Biochemist: A binder has to displace water from its site, covering greasy side chains without leaving charges or backbone groups short of partners. Here the site lies on a Poly A polymerase head domain-containing protein, and the binder is a 64-residue minibinder with two helices.

The target sequence is: MKIDLSKLNYSFKKKPVLVGGGAMEYYGLRKSGKDIDFVAHDDDVFELIKLYPHRVKDLFGDLGVCPHIFEIWRTICYFDYSYYKENAIEKDDYYIISLEKLLVMKALAMKKAKYLKDVHLITEHILSNQGLKYEEQRRLNKRILSQIENIVYIEKTD

The starting binder is: MPRRRGRSEEEIRRLVTEVLNEAQREVQEAWREYARTGDLRALFREEIRIAREALREAFELLSE

Structure prediction before any mutation:
């Protein structure tokens, strides 16, 4: 899958981080839905708000701008750009969220059955990859446990 | 390269499903409590606690 950002009519100062269904598709877990979710640096989000002031959303303290099929979030589940960029996979025009952070993000959203199903897809992927390379699987397991233990509430100010 | 402790992949999937389904019910209850109280901070603390516990339990099963 290749995502074309040119429809935004905006050049990002810092590569945004692909999350959500697009990241699920990158890992081969399922096809992306209609919306394409990114987390972006504050500087880019606030410029996009100037371009698309009628597309601003506030979802329980997570601020975003959602032009066309894109949803460009300042935060998702209170984690920001620097959290999602850490260990992300770098591509030409964007980063892709790491698998362990994708798992955490989906688990925080599992109120909805769609996102519970995504957690199942990620866990099934982990299970089916066990035994291919023992050392790599063990390192992935340690990274996932570390992310689970390092879930912290990022306080939102009014 | 054996990584299992006697459980089949099918049994592990079933146990993980039970863990995650229970966690989902807990999250739904936390949202109902938020609807009654309006306490967004309490909701987020509960969501994080539930996700951490569920993922830890699920991942221990997957790592066995």
């Amino acid at each position: 899958m290749k995502i074309d950002l040119s429809k935004l009519n905006y050049s990002f100062k810092k590569k945004p981080v692909l999350v959500g269904g697009g990241a699920m598709e990158y890992y081969g877990l399922r096809k992306s839905g209609k919306d394409i979710d990114f987390v972006a640096h504050d500087d880019d989000v606030f410029e996009l708000i100037k371009l698309y002031p009628h597309r601003v959303k506030d979802l329980f303290g997570d601020l975003g701008v959602c032009p066309h099929i894109f949803e460009i979030w300042r935060t998702i589940c209170y984690f920001d750009y620097s959290y999602y960029k850490e260990n992300a996979i770098e591509k030409d025009d964007y980063y892709i969220i790491s698998l362990e952070k994708l798992l955490v993000m989906k688990a925080l959203a599992m109120k909805k059955a769609k996102y519970l199903k995504d957690v199942h897809l990620i866990t099934e992927h982990i299970l089916s990859n066990q035994g291919l390379k023992y050392e790599e699987q063990r390192r992935l397991n340690k990274r996932i446990l570390s992310q689970i233990e390092n879930i912290v509430y990022i306080e939102k100010t009014d | 390269m054996p990584r299992r402790r006697g459980r089949s992949e099918e049994e592990i999937r079933r146990l993980v499903t039970e863990v995650l389904n229970e966690a989902q019910r807990e999250v739904q209850e936390a949202w109902r409590e938020y609807a009654r109280t309006g306490d967004l901070r309490a909701l987020f603390r509960e969501e994080i606690r539930i996700a951490r516990e569920a993922l830890r339990e699920a991942f221990e099963l997957l790592s066995e």

How is each substitution judged?

Structural biologist: Against the running best, which at first is the starting binder. Every structure and every effect on binding here is computed, not measured.

Biochemist: Would Q24R, in the binder's first helix, be a gain or a loss for binding?

Structural biologist: Neither one, by prediction. A neutral amide becomes a longer, positively charged side chain, but neither version is placed reliably on the target, so there are no contacts to interpret. Q24 stays.

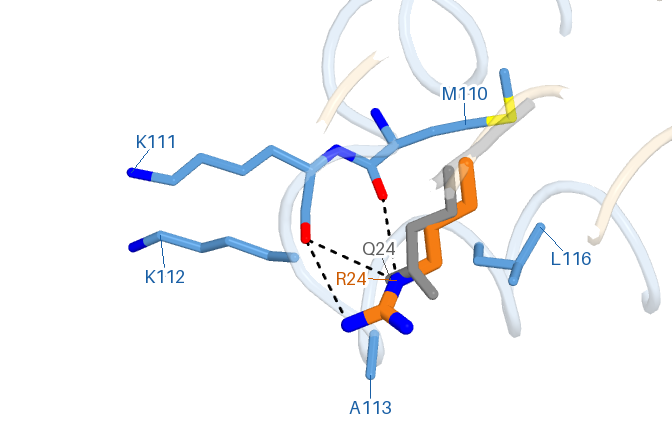
Q24R near target M110, K111, K112, A113 and L116, with the old side chain gray, the new one orange and target residues blue. The close-ups each come from a single predicted structure, whose polar contacts are dashed; the discussion ignores those that don't recur across predictions.

Biochemist: What happens to binding with F59G, in the second helix?

Structural biologist: It is predicted to weaken, so F59 stays. Glycine removes the whole side chain and tends to loosen a helix. Either could matter, though the binder's position is too uncertain, before and after, to tell.

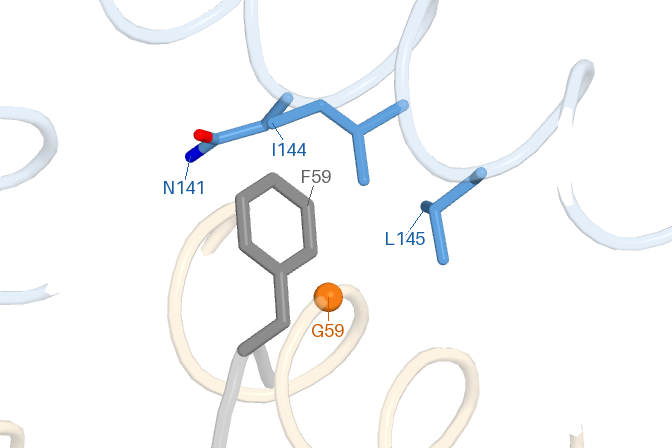
F59G with target N141, I144 and L145.

Biochemist: Will R3E let the binder engage the target more strongly?

Structural biologist: No, about as strongly in the model. This reverses a charge in the loop near the binder's N-terminus. Neither version has a dependable placement that could explain the indifference, and the substitution is dropped.

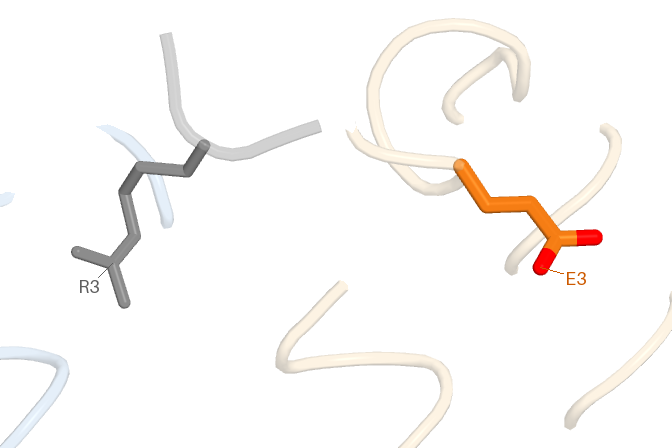
R3E, with the old binder laid onto the new pose and no target residue close enough to draw.

Biochemist: Does Q24V reduce how well the binder holds on?

Structural biologist: No, the predicted hold is about the same. This variant does settle into a definite position, with the small, nonpolar valine against target M110 and L116. Those contacts look chemically suitable, yet they bring no clear advantage, so the start remains the running best.

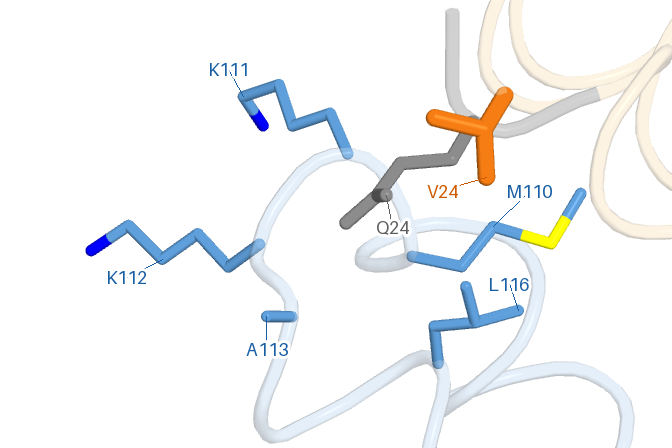
Q24V with target M110, K111, K112, A113 and L116.

Biochemist: Would L55F, in the second helix, be a gain or a loss?

Structural biologist: A predicted loss, and L55 is kept. Phenylalanine is hydrophobic like leucine, but larger and more rigid. It may fit less well, although neither structure is certain enough to show a clash.

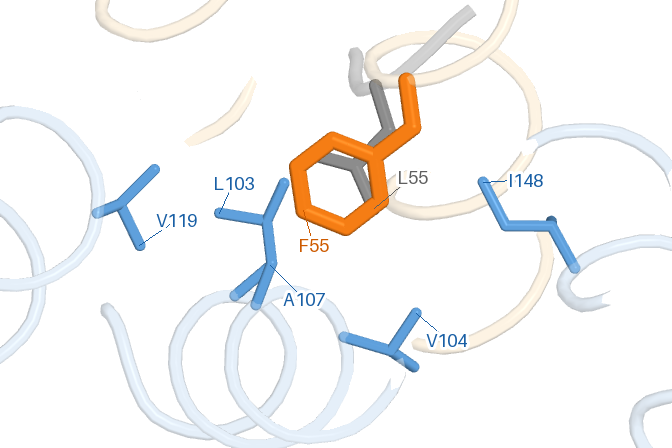
L55F with target L103, V104, A107, V119 and I148.

Biochemist: What happens if we go with F59M?

Structural biologist: Predicted binding improves greatly, and this becomes the running best. With phenylalanine the binder has no reliable placement, whereas methionine nestles against target N141, I144 and L145, on a helical stretch. Since glycine does worse than phenylalanine, I infer that this patch needs a hydrophobic side chain, and that a flexible, unbranched one follows its contours better than a flat ring.

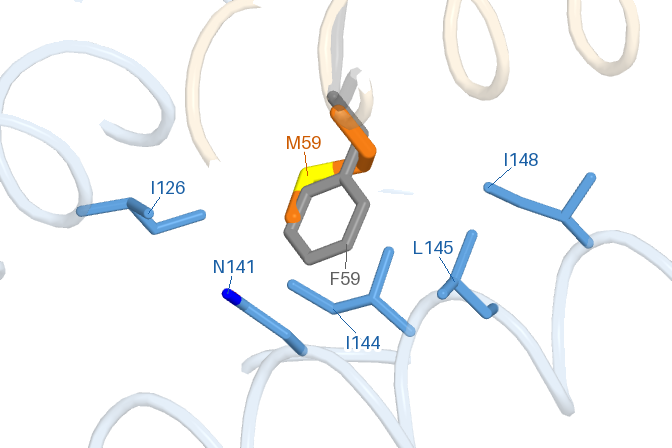
F59M with target I126, N141, I144, L145 and I148.

Biochemist: With M59 in place, will R52I let the binder engage more strongly?

Structural biologist: No, far less strongly, the prediction says. From the second helix, binder R52 hydrogen-bonds to the backbone of target I148 and I151 and lies against I148. Isoleucine's side chain cannot donate hydrogen bonds, and the variant loses its well-defined placement. That suggests the arginine helps fix the binder's orientation, and it stays.

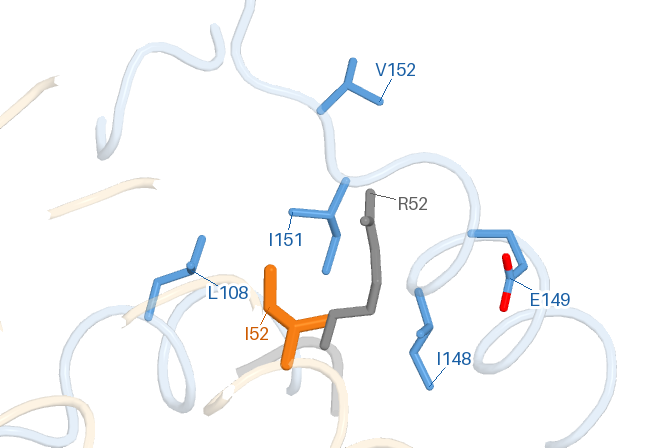
R52I, with the variant laid onto the earlier design's pose, near target L108, I148, E149, I151 and V152.

Biochemist: Does L55V loosen the binder's hold?

Structural biologist: Yes, the computed hold is greatly reduced. Binder L55 reaches a hydrophobic cluster of target L103, V104, A107 and I148, while the shorter valine meets only I148. Elsewhere, binder V27 loses target M110, and the backbone of binder L62 loses its hydrogen bond to target Q130. With phenylalanine also unfavorable, the cluster seems to need leucine's particular reach and shape. L55 remains.

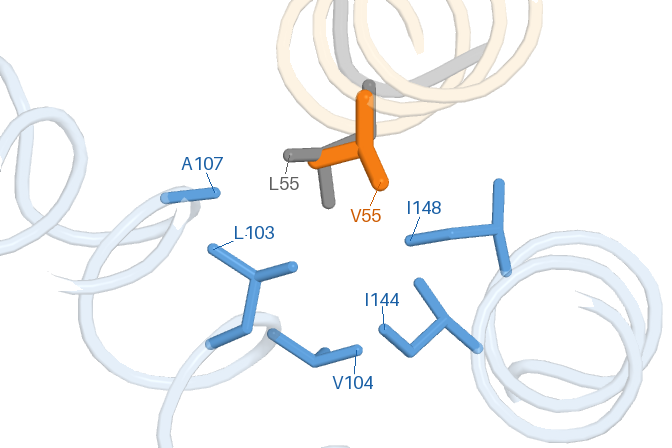
L55V with target L103, V104, A107, I144 and I148.

Biochemist: Is I12F, early in the first helix, a gain or a loss?

Structural biologist: A large predicted loss. Binder I12 rests against target L127, one aliphatic side chain on another, and with phenylalanine the complex is no longer modelled with confidence. The ring may be too bulky there, or may disturb the binder's own fold, but the contacts cannot settle that. I12 is retained.

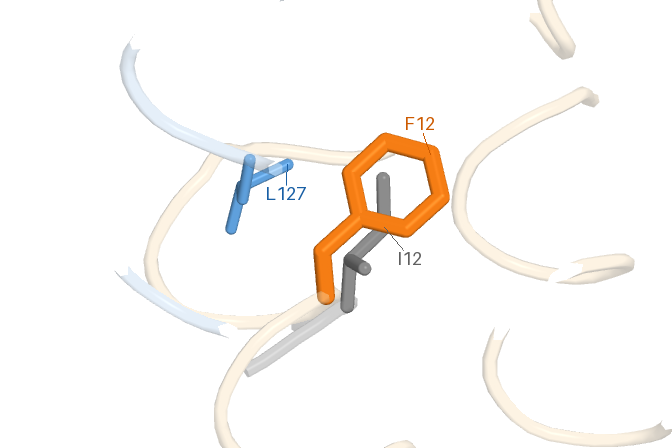
I12F with target L127.

Biochemist: What happens to binding with F44R, in the second helix?

Structural biologist: It improves in the model, giving a new running best. Binder F44 leans on target Y78 and Y153. Arginine keeps the Y78 contact and adds a salt bridge with target D62 and a hydrogen bond to the backbone of target F60. Binder M1 also picks up target Y134. Arginine probably suits this mixed patch because it can lie along a ring while its charged tip reaches polar partners.

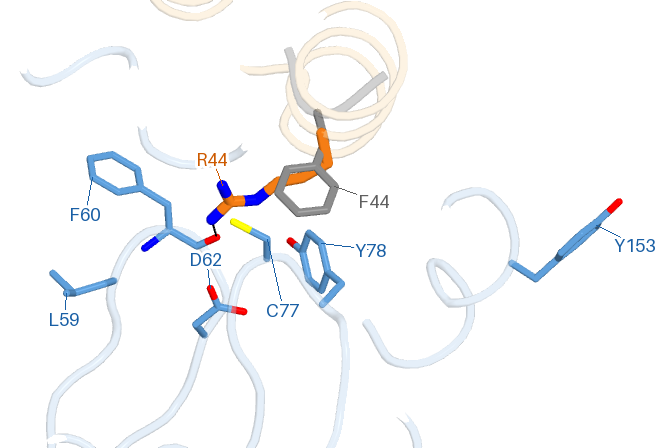
F44R with target L59, F60, D62, C77, Y78 and Y153.

Biochemist: Will W31Y, in the first helix, make the binder engage more strongly?

Structural biologist: No, it is expected to bind about as strongly. Either ring sits against target F60 and K111, so the smaller aromatic seems sufficient. Binder R44 gains contact with target F60 and a hydrogen bond to the backbone of target L59, without clear benefit. The running best keeps W31.

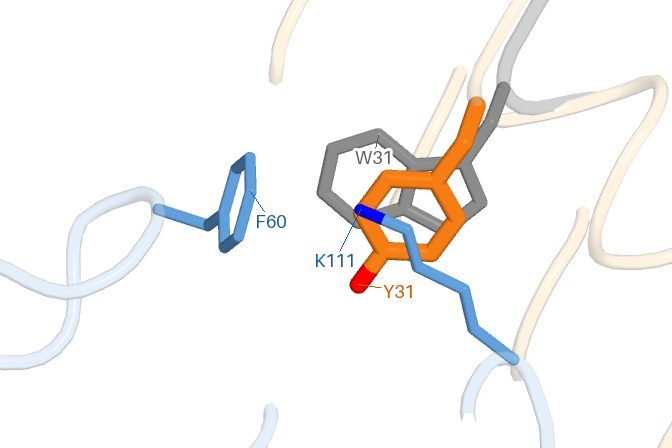
W31Y with target F60 and K111.

Biochemist: Does V27Q, a turn earlier on that helix, reduce the hold?

Structural biologist: No, the predicted hold becomes firmer, and Q27 joins M59 and R44 in the running best. Valine touches target M110 and K111. Glutamine keeps those contacts and hydrogen-bonds to the backbone of target A107, L108, M110 and K111. A target helix gives way to a loop there, which probably leaves backbone groups available to an amide.

The neighbors shift too. Binder Q24 now meets target M110 and K111, and binder Q28 hydrogen-bonds to the K111 backbone, while binder M1 and A23 lose target Y134 and M110, respectively.

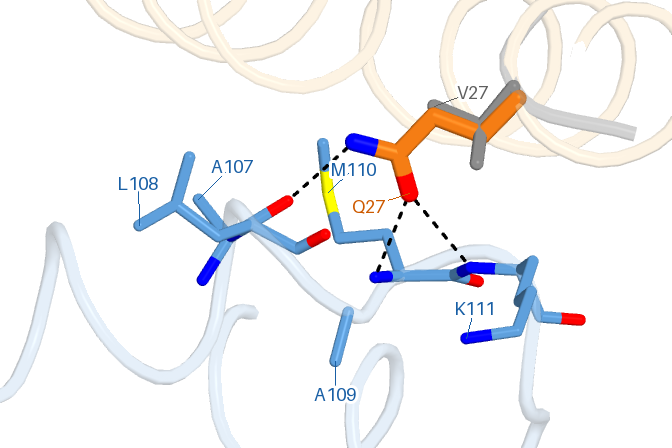
V27Q with target A107, L108, A109, M110 and K111.

Biochemist: Would E47V, in the second helix, be a gain or a loss?

Structural biologist: Neither, as computed. Binder E47 only grazes target L108 and K111, whereas valine makes proper contact with L108, and binder A23 regains target M110. However, binder I12 loses target L127, binder Q24 stops packing against M110, and binder Q27 loses its hydrogen bond to the L108 backbone. These changes may cancel, and E47 stays.

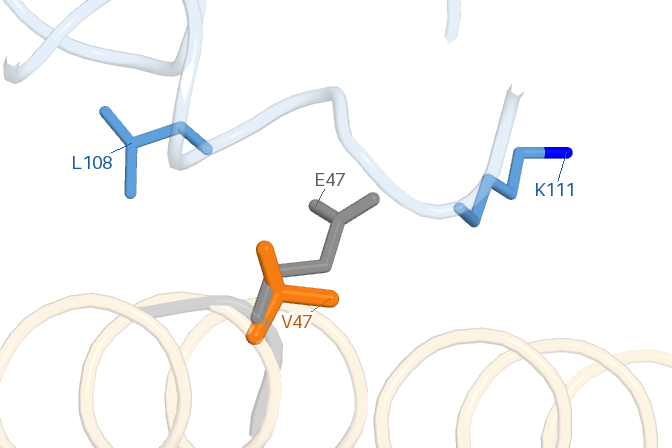
E47V with target L108 and K111.

Biochemist: What happens with W31Y now that the binder carries Q27?

Structural biologist: Predicted binding is roughly unchanged. As in the earlier round, tyrosine covers target F60 and K111 just as tryptophan does, and binder R44 adds the same contacts with target L59 and F60. The rings look interchangeable in either background, and W31 is kept.

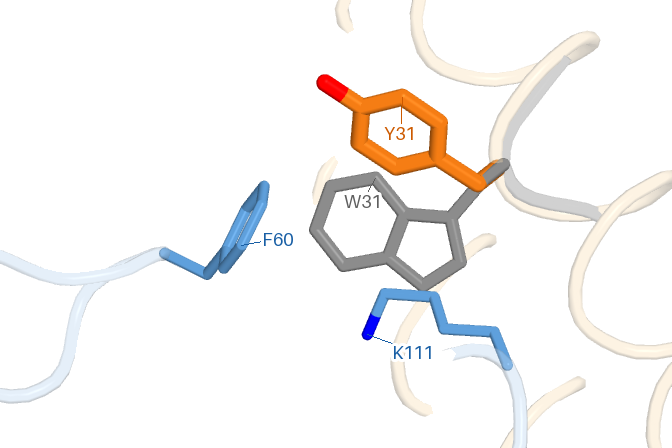
W31Y in the Q27 background, with target F60 and K111.

Biochemist: Will R44F, restoring the starting residue, let this binder engage more strongly?

Structural biologist: No, less strongly in the prediction. Phenylalanine still touches target Y78 and Y153, but gives up target C77, the D62 salt bridge and the hydrogen bond to the F60 backbone. Binder I48 also loses target F79, and binder R52 its bond to the backbone of target E149. This supports the idea that arginine's polar contacts matter here, and R44 stays.

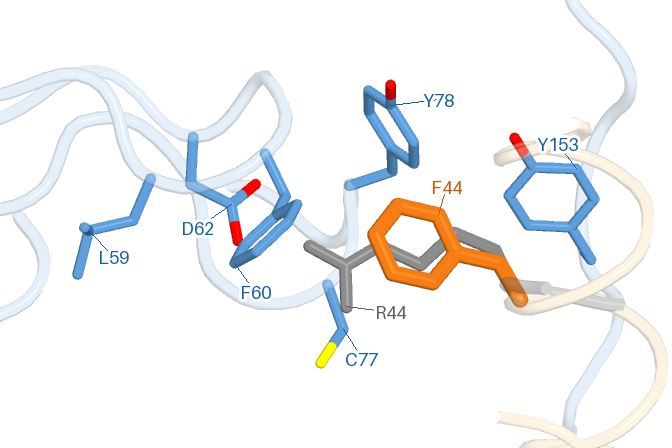
R44F with target L59, F60, D62, C77, Y78 and Y153.

Biochemist: Does R56Q, in the second helix, weaken the hold?

Structural biologist: No, the modelled hold is essentially unaffected. Binder R56 forms a salt bridge with target E149, while glutamine merely brushes target I148. Binder R52 also loses its hydrogen bonds to the I148 and E149 backbone. The contacts don't explain why this costs so little, though an exposed salt bridge is often worth little in water. R56 is retained.

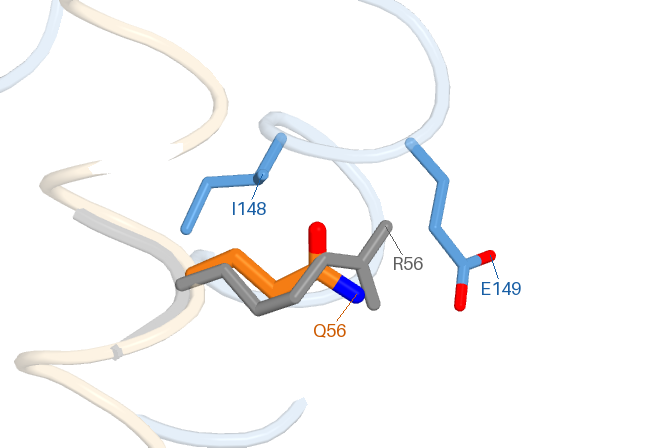
R56Q with target I148 and E149.

Biochemist: Which design ranks best overall?

Structural biologist: The one carrying F59M, F44R and V27Q, which is predicted to bind far better than the start.

Its sequence is: MPRRRGRSEEEIRRLVTEVLNEAQREQQEAWREYARTGDLRALRREEIRIAREALREAMELLSE

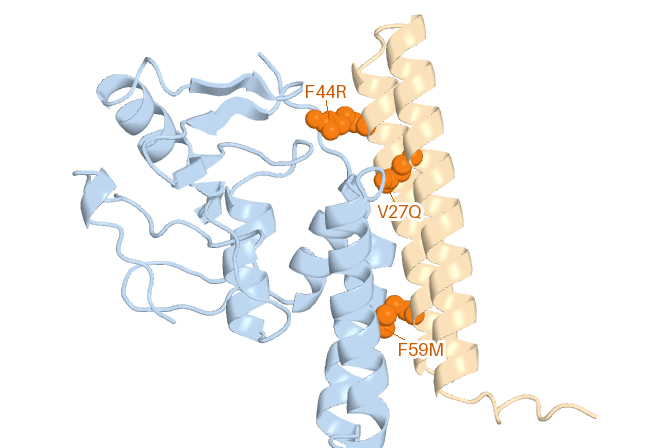
The whole final complex, with the target pale blue, the binder pale orange and the side chains from V27Q, F44R and F59M as orange spheres.

Biochemist: So what does this target want from a binder?

Structural biologist: The predictions favor well-fitted nonpolar side chains against the target's helices: flexible methionine at binder position 59 for target I144 and L145, leucine at 55 for the cluster around target V104 and A107, and isoleucine at 12 for target L127.

They also favor polar side chains that reach the target's backbone: glutamine at binder position 27 for target A107 to K111, arginine at 52 near target I148, and arginine at 44, which bonds to target F60 and pairs with D62. Binder position 31 accepts tryptophan or tyrosine, and the substitutions tried at 47 and 56 matter little. So do those at 3 and 24, though only on the poorly defined start.

The predictions argue against phenylalanine at binder positions 12, 44, 55 and 59, against shrinking 55 to valine or 59 to glycine, and against trading the arginine at 52 for isoleucine.